The starting design is a nanobody modelled against a histidine phosphatase family protein from Sphingomonadales, with CDR3 lying along a target strand and CDR2 reaching the neighbouring loops. All structures and changes in binding are computed predictions, untested by experiment.

Target: MTGFTLHLLRHGAPALTGRMLGRTDCAETAEGVAACLDQTEELDFARLVSSPLRRAAAAADAIARRGGMTVTLDPRWREIDFGDWDGLSSADVDGDALGRFWNDPDMHAPPGGERWSTLTTRIAAAIDDIHEDTLVVTHGGAMRATLAVLFGFGQAQLWAFDLPYASVLSLRIWPGTLRQAQIIGLWP

Starting design: DVQLVESGGGLVQPGGSLRLSCAASGRTSSQIAMGWFRQAPGKEREFIGAISLDDDSTYYAVSEKGRFTISRDNSKNTLYLQMNSLRPEDTAVYYCAAEKGVGPVNTAKKHDYWGQGTLVTVSS

Predicted structure:
């Protein structure tokens, strides 16, 4: 059973920080893209995939140009759809509603947004299409959804992982009916 | 199965505008994404942008700087590409493409259906 490495990169700092950014196509910053270039310089991968949202795709494009590669844009790697909360800070949302979301984002999805199970379903499908060493440029929620898919982690375990801007989470995956995976690195 | 027919190509002066149409017919799913590609002579097929039919989200090539806009008319099942400020390097055959499932939007080999193409020539 041949394994491969999956590197997940959280996009760098976007133009609007401190906001719940889902489908809002917030612009990247030069500093955020530079951080992503630095964090991926020593990574080895054969394929480059990105969320099509600008804050991720701009970093992926820069990485691709450095390596002479192309980027596959895959909307399944987008952040959770925050619905009515999109673009708001946590201070702008009812604290009880926000707390319910953090504890059970499937039962208490953002109004007009995406349930956690919808996110994990599309991430699982995206992972199933990966068959070789790959870097994915994506978002914090999608990275946590990947951990949920691969390891069955609940929200308490997922929040044990600090995933700041430009962080890299590296996974070894052995495909098959009973897929096996290991976390082999976390680089804040 | 889906059939795609592009139209609206032709000869245009630099700085001009064109609106391309892609008429889709046949059976569709609620999760089909549609997109525009182009191929200039001697070059590989190049992604321009795409629209997801489930929520009308649009995606553009990172190199695209806002001269082109993708939209659709749900009642007519037609995809549009509005091209403004055209330049000679935009000369290419423009293709509409569709994918049955949700997945990569910018790679030719992931798209299940292609139109015949419509030629756009930008010449002084």
């Amino acid at each position: 059973m041949t394994g491969f490495t999956l590197h997940l990169l959280r996009h760098g700092a976007p133009a609007l920080t401190g906001r719940m950014l889902g489908r809002t196509d917030c612009a990247e910053t030069a500093e955020g893209v530079a951080a992503c270039l630095d964090q991926t310089e020593e990574l080895d991968f054969a394929r480059l995939v990105s969320s099509p949202l600008r804050r991720a795709a701009a970093a992926a494009d820069a990485i691709a140009r450095r390596g002479g590669m192309t980027v596959t844009l895959d909307p399944r790697w987008r952040e959770i759809d925050f619905g009515d909360w999109d673009g708001l800070s946590s201070a702008d949302v009812d604290g009880d509603a926000l707390g319910r979301f953090w504890n059970d984002p499937d039962m208490h999805a953002p109004p007009g947004g995406e349930r956690w199970s919808t996110l994990t379903t599309r991430i699982a499908a995206a992972i199933d299409d990966i068959h070789e060493d790959t870097l994915v440029v994506t978002h914090g929620g999608a990275m946590r959804a990947t951990l949920a898919v691969l390891f069955g982690f609940g929200q308490a375990q997922l929040w044990a992982f600090d995933l700041p801007y430009a962080s890299v989470l590296s996974l070894r995956i052995w495909p098959g009916t009973l897929r096996q995976a290991q976390i082999i690195g976390l680089w804040p | 199965d889906v059939q795609l027919v592009e139209s609206g190509g032709g000869l245009v002066q630099p700085g001009g505008s064109l609106r391309l149409s892609c008429a889709a017919s046949g059976r569709t799913s609620s999760q089909i994404a549609m997109g525009w590609f182009r191929q200039a002579p001697g070059k590989e097929r190049e992604f321009i942008g795409a629209i997801s039919l489930d929520d009308d989200s649009t995606y553009y090539a990172v190199s695209e700087k806002g001269r082109f806009t993708i939209s659709r008319d749900n009642s007519k099942n037609t995809l549009y590409l509005q091209m403004n400020s055209l330049r000679p390097e935009d000369t290419a055959v423009y293709y509409c493409a569709a994918e049955k499932g949700v997945g990569p939007v910018n790679t030719a080999k992931k798209h299940d259906y292609w139109g015949q193409g419509t030629l756009v020539t930008v010449s002084s």

Residues are numbered sequentially along each chain. In CDR3, V105 and N106 hydrogen bond to the backbone of target L73, while P104 rests on target T72 and D74, and V102 on target R76. In CDR2, D55 forms salt bridges with target R23 and R78, and Y59 hydrogen bonds to the latter. From the framework, F47 meets target L73, and V62 meets target A57 and D61.

The first step, G101K, gives a much poorer predicted binder than the start, which remains the running best. This CDR3 glycine has no steady target contact, and with lysine the nanobody cannot be placed with confidence. The loop may need glycine's small size or backbone freedom, but the contacts cannot show this.

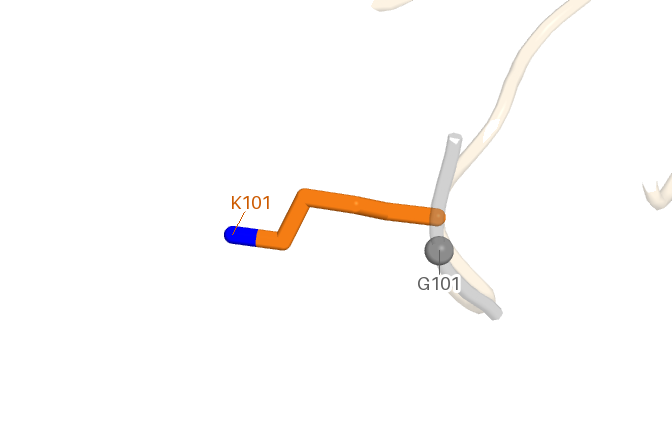
G101K is shown with the old residue in gray and the new in orange; target residues, otherwise blue, are too distant to be drawn. Throughout, dashed lines are the polar contacts of just the one model drawn; only those that persist from model to model count as bonds in the text.

V105I yields a better predicted binder and becomes the running best. Like valine, isoleucine forms a backbone hydrogen bond with target L73 and lies against both that residue and target P75. It also reaches target P52, and fuller coverage of this nonpolar patch probably outweighs the loss of contact between binder Y59 and target P75.

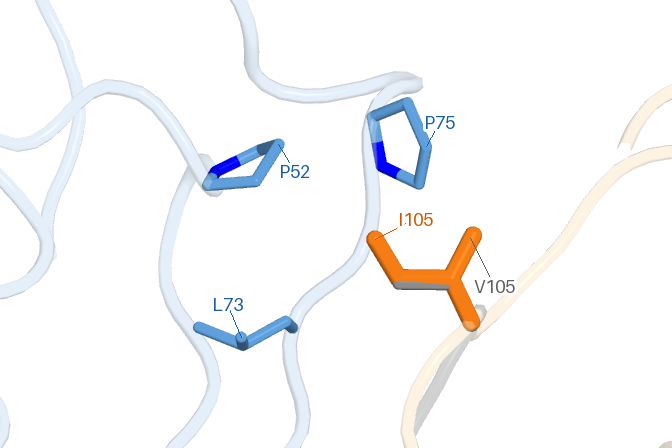
V105I is shown with target P52, L73 and P75.

Adding H111Y in CDR3 makes a better predicted binder, and the edit is carried forward. Neither side chain touches the target steadily, and binder F47 loses its contact with target L73, so the contacts do not explain the gain.

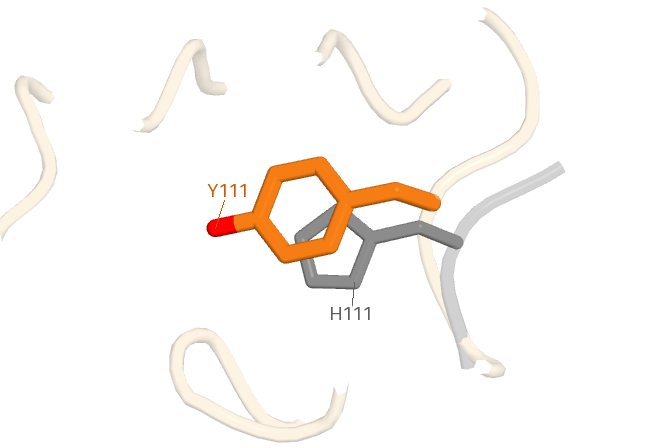
H111Y is shown with no target residue near enough to draw.

With P104V, the design is a poorer predicted binder than the running best, so proline stays. At this stage proline rests on target T72, whereas valine meets target D74 as well. Touching more of the target is no guarantee of improvement, and valine may suit the loop's shape less well.

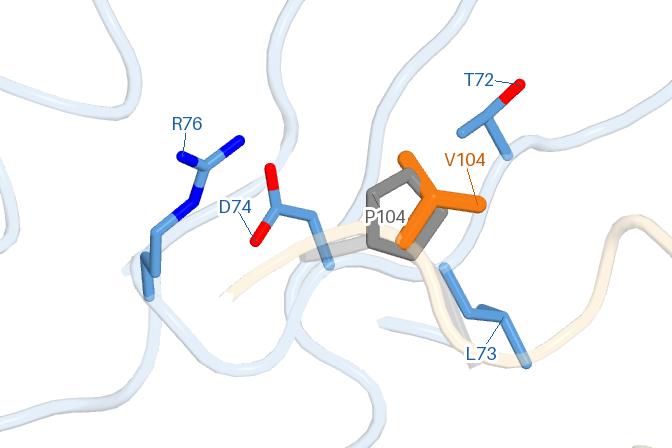
P104V is shown with target T72, L73, D74 and R76.

P104T produces a much poorer predicted binder and is dropped. Threonine, like valine, adds target D74 to proline's contact with target T72. Both replacements branch at the beta carbon, next to the backbone, which may be awkward in this part of CDR3.

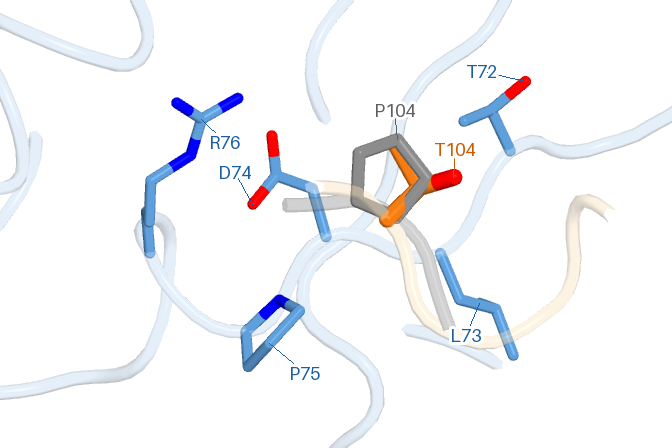
P104T is shown with target residues T72 through R76.

The G103N variant is a much poorer predicted binder, and the running best is unchanged. Asparagine only grazes target D74, P75 and R76, as glycine does, but the adjacent binder residue V102 loses its contact with target R76. A side chain here may disturb the course of CDR3.

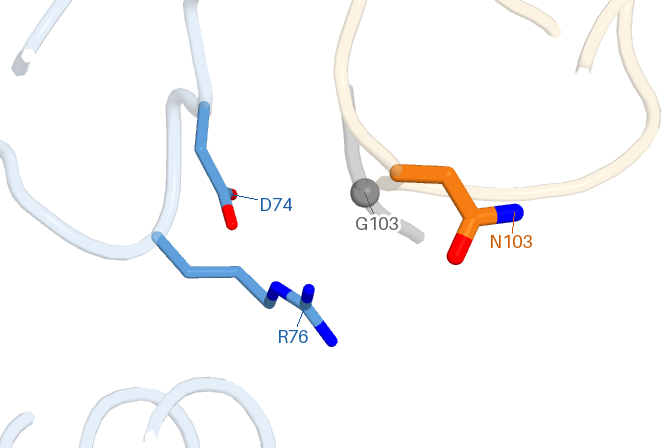
G103N is shown with target D74 and R76.

In CDR2, S52L gives a much better predicted binder and the new running best. Serine makes no consistent contact, whereas leucine reaches target P75, which binder I105 also touches. The likely benefit is a hydrophobic side chain long enough to help bury the proline's nonpolar ring.

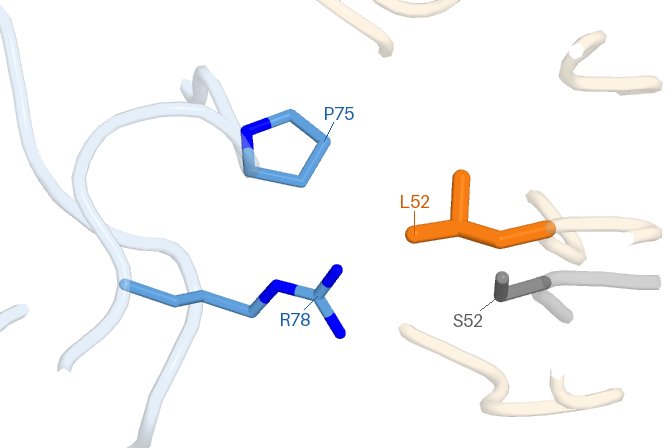
S52L is shown with target P75 and R78.

P104S leaves the design about as good a predicted binder as before and is not adopted. Proline's packing against target T72 and D74 gives way to a light touch on target T72 and L73. Elsewhere, binder Y59, V62 and I105 gain contacts with target R78, A57 and P52, respectively, which may compensate. Since unbranched serine is tolerated, valine and threonine probably suffer more from their branching than from the loss of proline's ring.

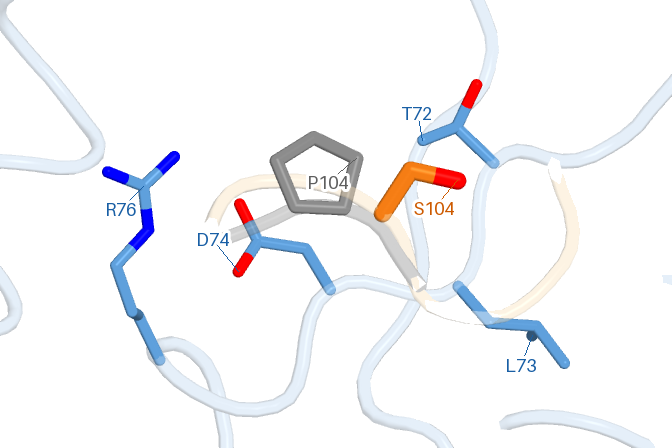
P104S is shown with target T72, L73, D74 and R76.

L52Y makes a much poorer predicted binder, so leucine is retained. Tyrosine keeps the contact with target P75 and extends to target R78, but binder D55 loses its salt bridge to that arginine. The large ring may crowd the charge pair, a cost apparently not repaid by new contacts from binder Y59 and V62.

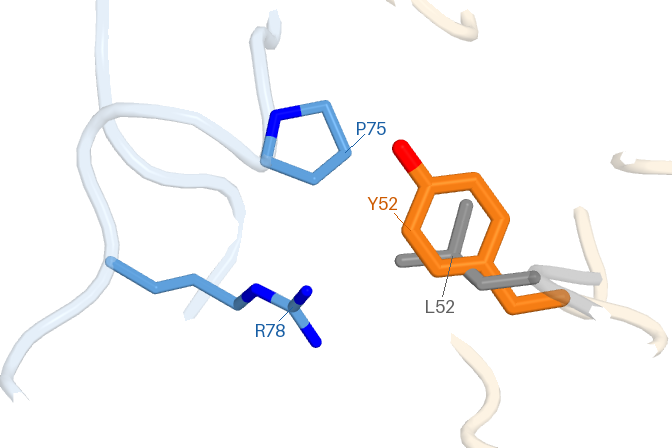
L52Y is shown with target P75 and R78.

After D55F, the nanobody is a much poorer predicted binder, and the edit is discarded. Phenylalanine still lies against target R23 but cannot form aspartate's salt bridges with target R23 and R78. Binder D54 pairs with target R78 instead, while binder Y59 loses its hydrogen bond to it. This suggests that the exact placement of the negative charge matters.

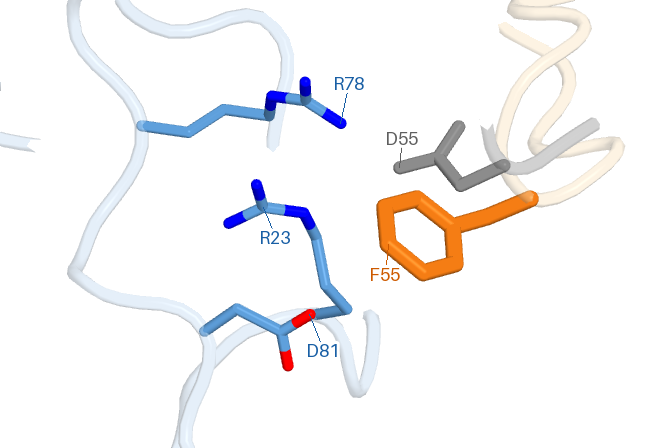
D55F is shown with target R23, R78 and D81.

I105Y results in a much poorer predicted binder, leaving isoleucine in place. Tyrosine preserves the backbone hydrogen bond and the contacts with target L73 and P75, and also meets target P52. Farther away, binder Y59 loses its hydrogen bond to target R78, binder V62 leaves target D61, and binder D54 gains salt bridges with target R23 and R78. Such scattered changes suggest that the nanobody shifts to accommodate the ring.

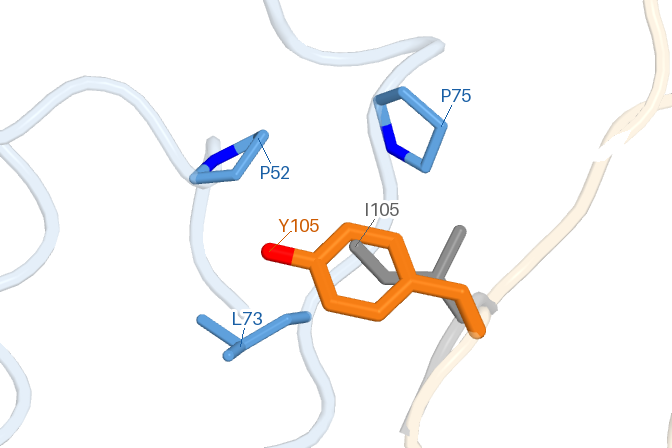
I105Y is shown with target P52, L73 and P75.

The next step, L52F, gives a much poorer predicted binder and is set aside. Phenylalanine touches target P75 as leucine does, but the salt bridge from binder D55 to target R78 disappears. Both aromatic replacements cause this loss, pointing to the ring's bulk more than to tyrosine's hydroxyl.

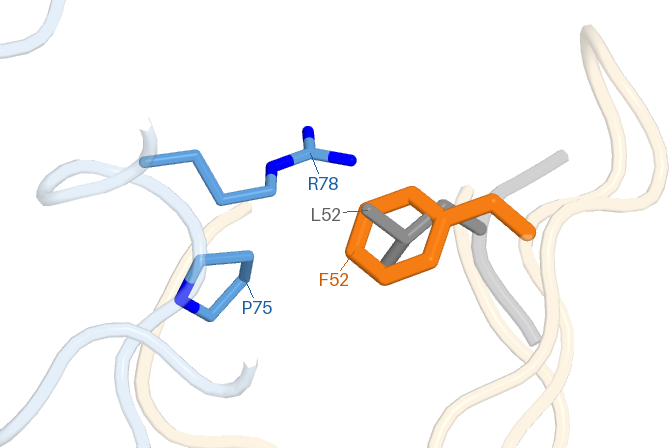
L52F is shown with target P75 and R78.

G103R makes the design a poorer predicted binder, so glycine stays. Glycine brushes the target from L73 through R76, and arginine brushes only D74 through R76. Binder Y59, V62 and I105 gain contacts, so the interface offers no clear explanation, and the cost may lie within the loop.

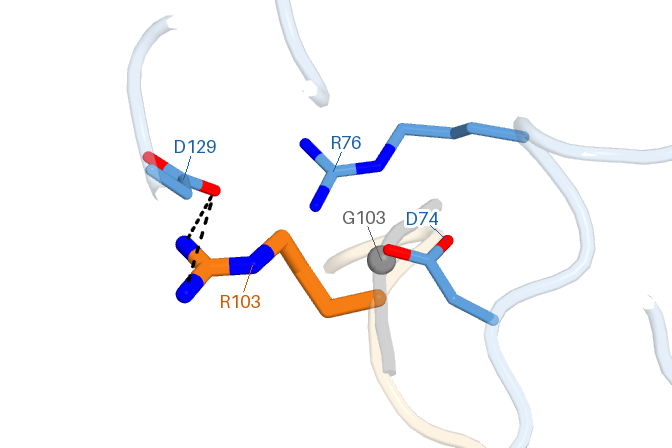
G103R is shown with target D74, R76 and D129.

With Y59M, the nanobody is a much poorer predicted binder, and tyrosine is kept. Methionine maintains the contact with target P52 but loses the hydrogen bond to target R78. Tyrosine seems to suit this site because it offers both a nonpolar surface and a polar group.

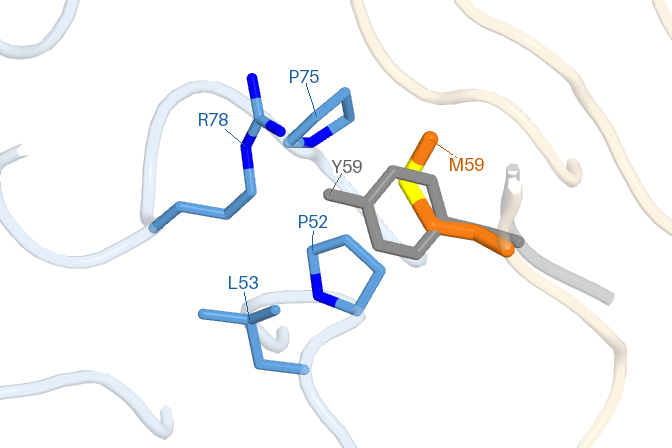
Y59M is shown with target P52, L53, P75 and R78.

I32Y, in CDR1, yields a better predicted binder and joins the running best. Isoleucine has no steady contact, while tyrosine just reaches target P75. Binder Y59 and V62 also gain packing against target R78 and A57, respectively, so part of the benefit may come from how the whole nanobody sits.

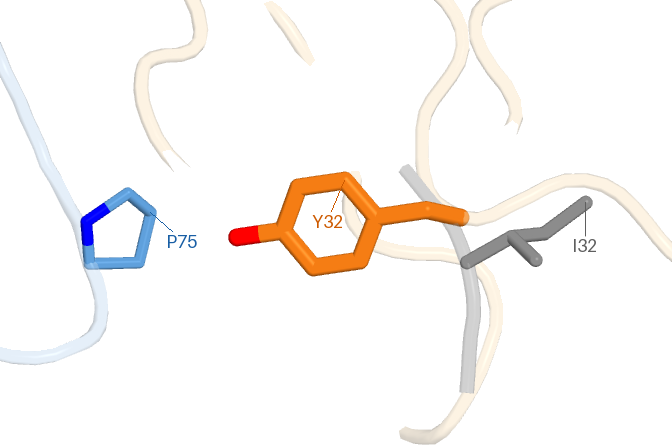
I32Y is shown with target P75.

S57L gives neither a better nor a poorer predicted binder and is not carried forward. This CDR2 serine hydrogen bonds to target R78, whereas leucine leans on target R23, whose salt bridge with binder D55 is lost. The new packing may roughly offset the lost polar interactions.

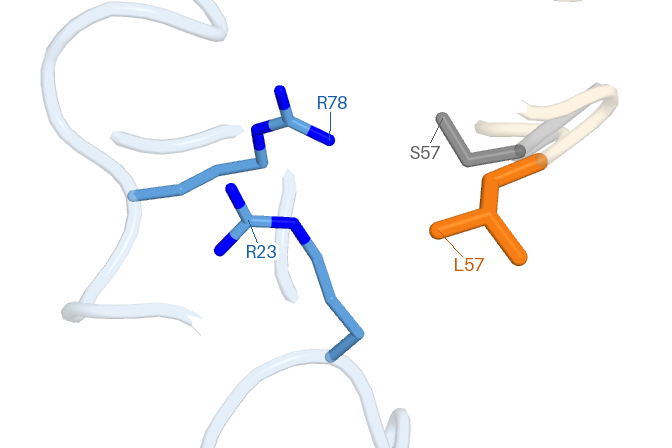
S57L is shown with target R23 and R78.

G103L produces a much poorer predicted binder and is dropped. Leucine replaces glycine's light contacts with firmer packing against target R76, but binder P104 loses its contact with target D74. As with asparagine, the added side chain appears to unsettle a neighbour.

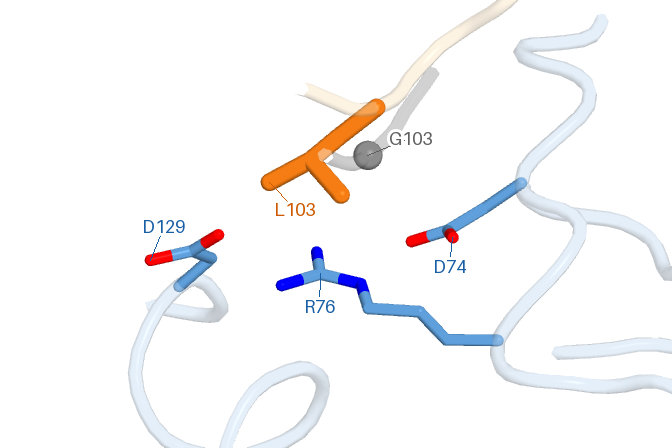
G103L is shown with target D74, R76 and D129.

The G103K variant is a poorer predicted binder, and the running best stands. Lysine skims target D74, P75 and R76 but lacks glycine's faint contact with target L73, while binder V102 and I105 gain contacts with target P75 and P52, respectively. These changes do not account for the decline. Since polar, nonpolar and positively charged replacements all do worse, the loop probably favors glycine's size or flexibility.

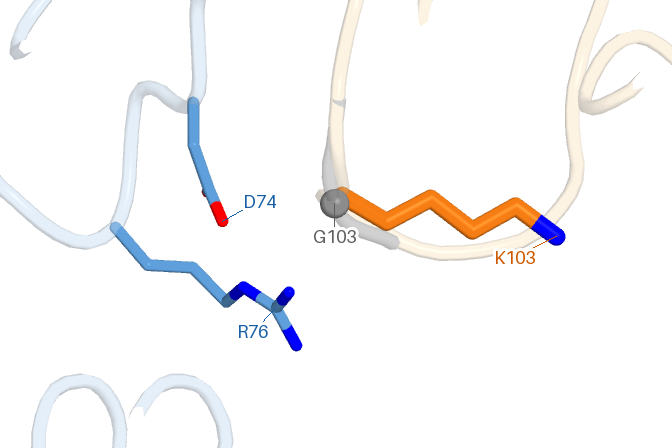
G103K is shown with target D74 and R76.

The best design overall carries I32Y/S52L/V105I/H111Y. It is a much better predicted binder than the start, and its interface is modelled with confidence.

Final design: DVQLVESGGGLVQPGGSLRLSCAASGRTSSQYAMGWFRQAPGKEREFIGAILLDDDSTYYAVSEKGRFTISRDNSKNTLYLQMNSLRPEDTAVYYCAAEKGVGPINTAKKYDYWGQGTLVTVSS

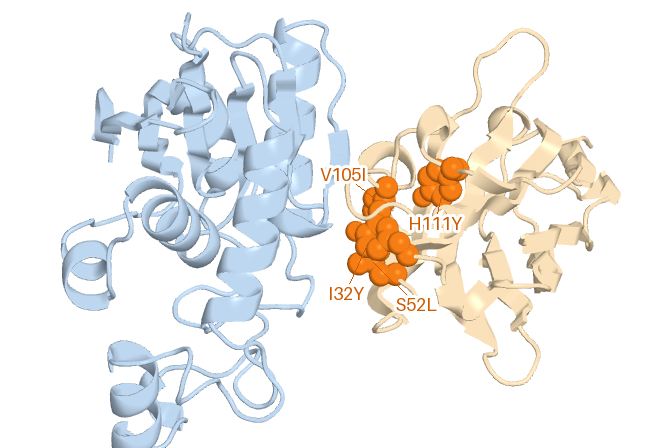
The final complex is shown with the target in pale blue, the binder in pale orange and the side chains of I32Y/S52L/V105I/H111Y as orange spheres.

Against this target, the predictions favor a binder that hydrogen bonds to the backbone around target L73, through binder I105 and N106, and covers target P75 with medium-sized aliphatic side chains, namely leucine at binder position 52 and isoleucine at 105. Target R23 and R78 call for a negative charge at binder position 55, supported by a hydrogen-bonding tyrosine at 59. Tyrosines at binder positions 32 and 111 also help, despite little or no direct contact.

The predictions disfavor aromatic rings at binder positions 52, 55 and 105, and valine or threonine at 104, where proline and serine serve about equally. They also favor keeping glycine at binder positions 101 and 103, where every replacement tried gives a poorer predicted binder even though the glycines themselves make little or no contact with the target.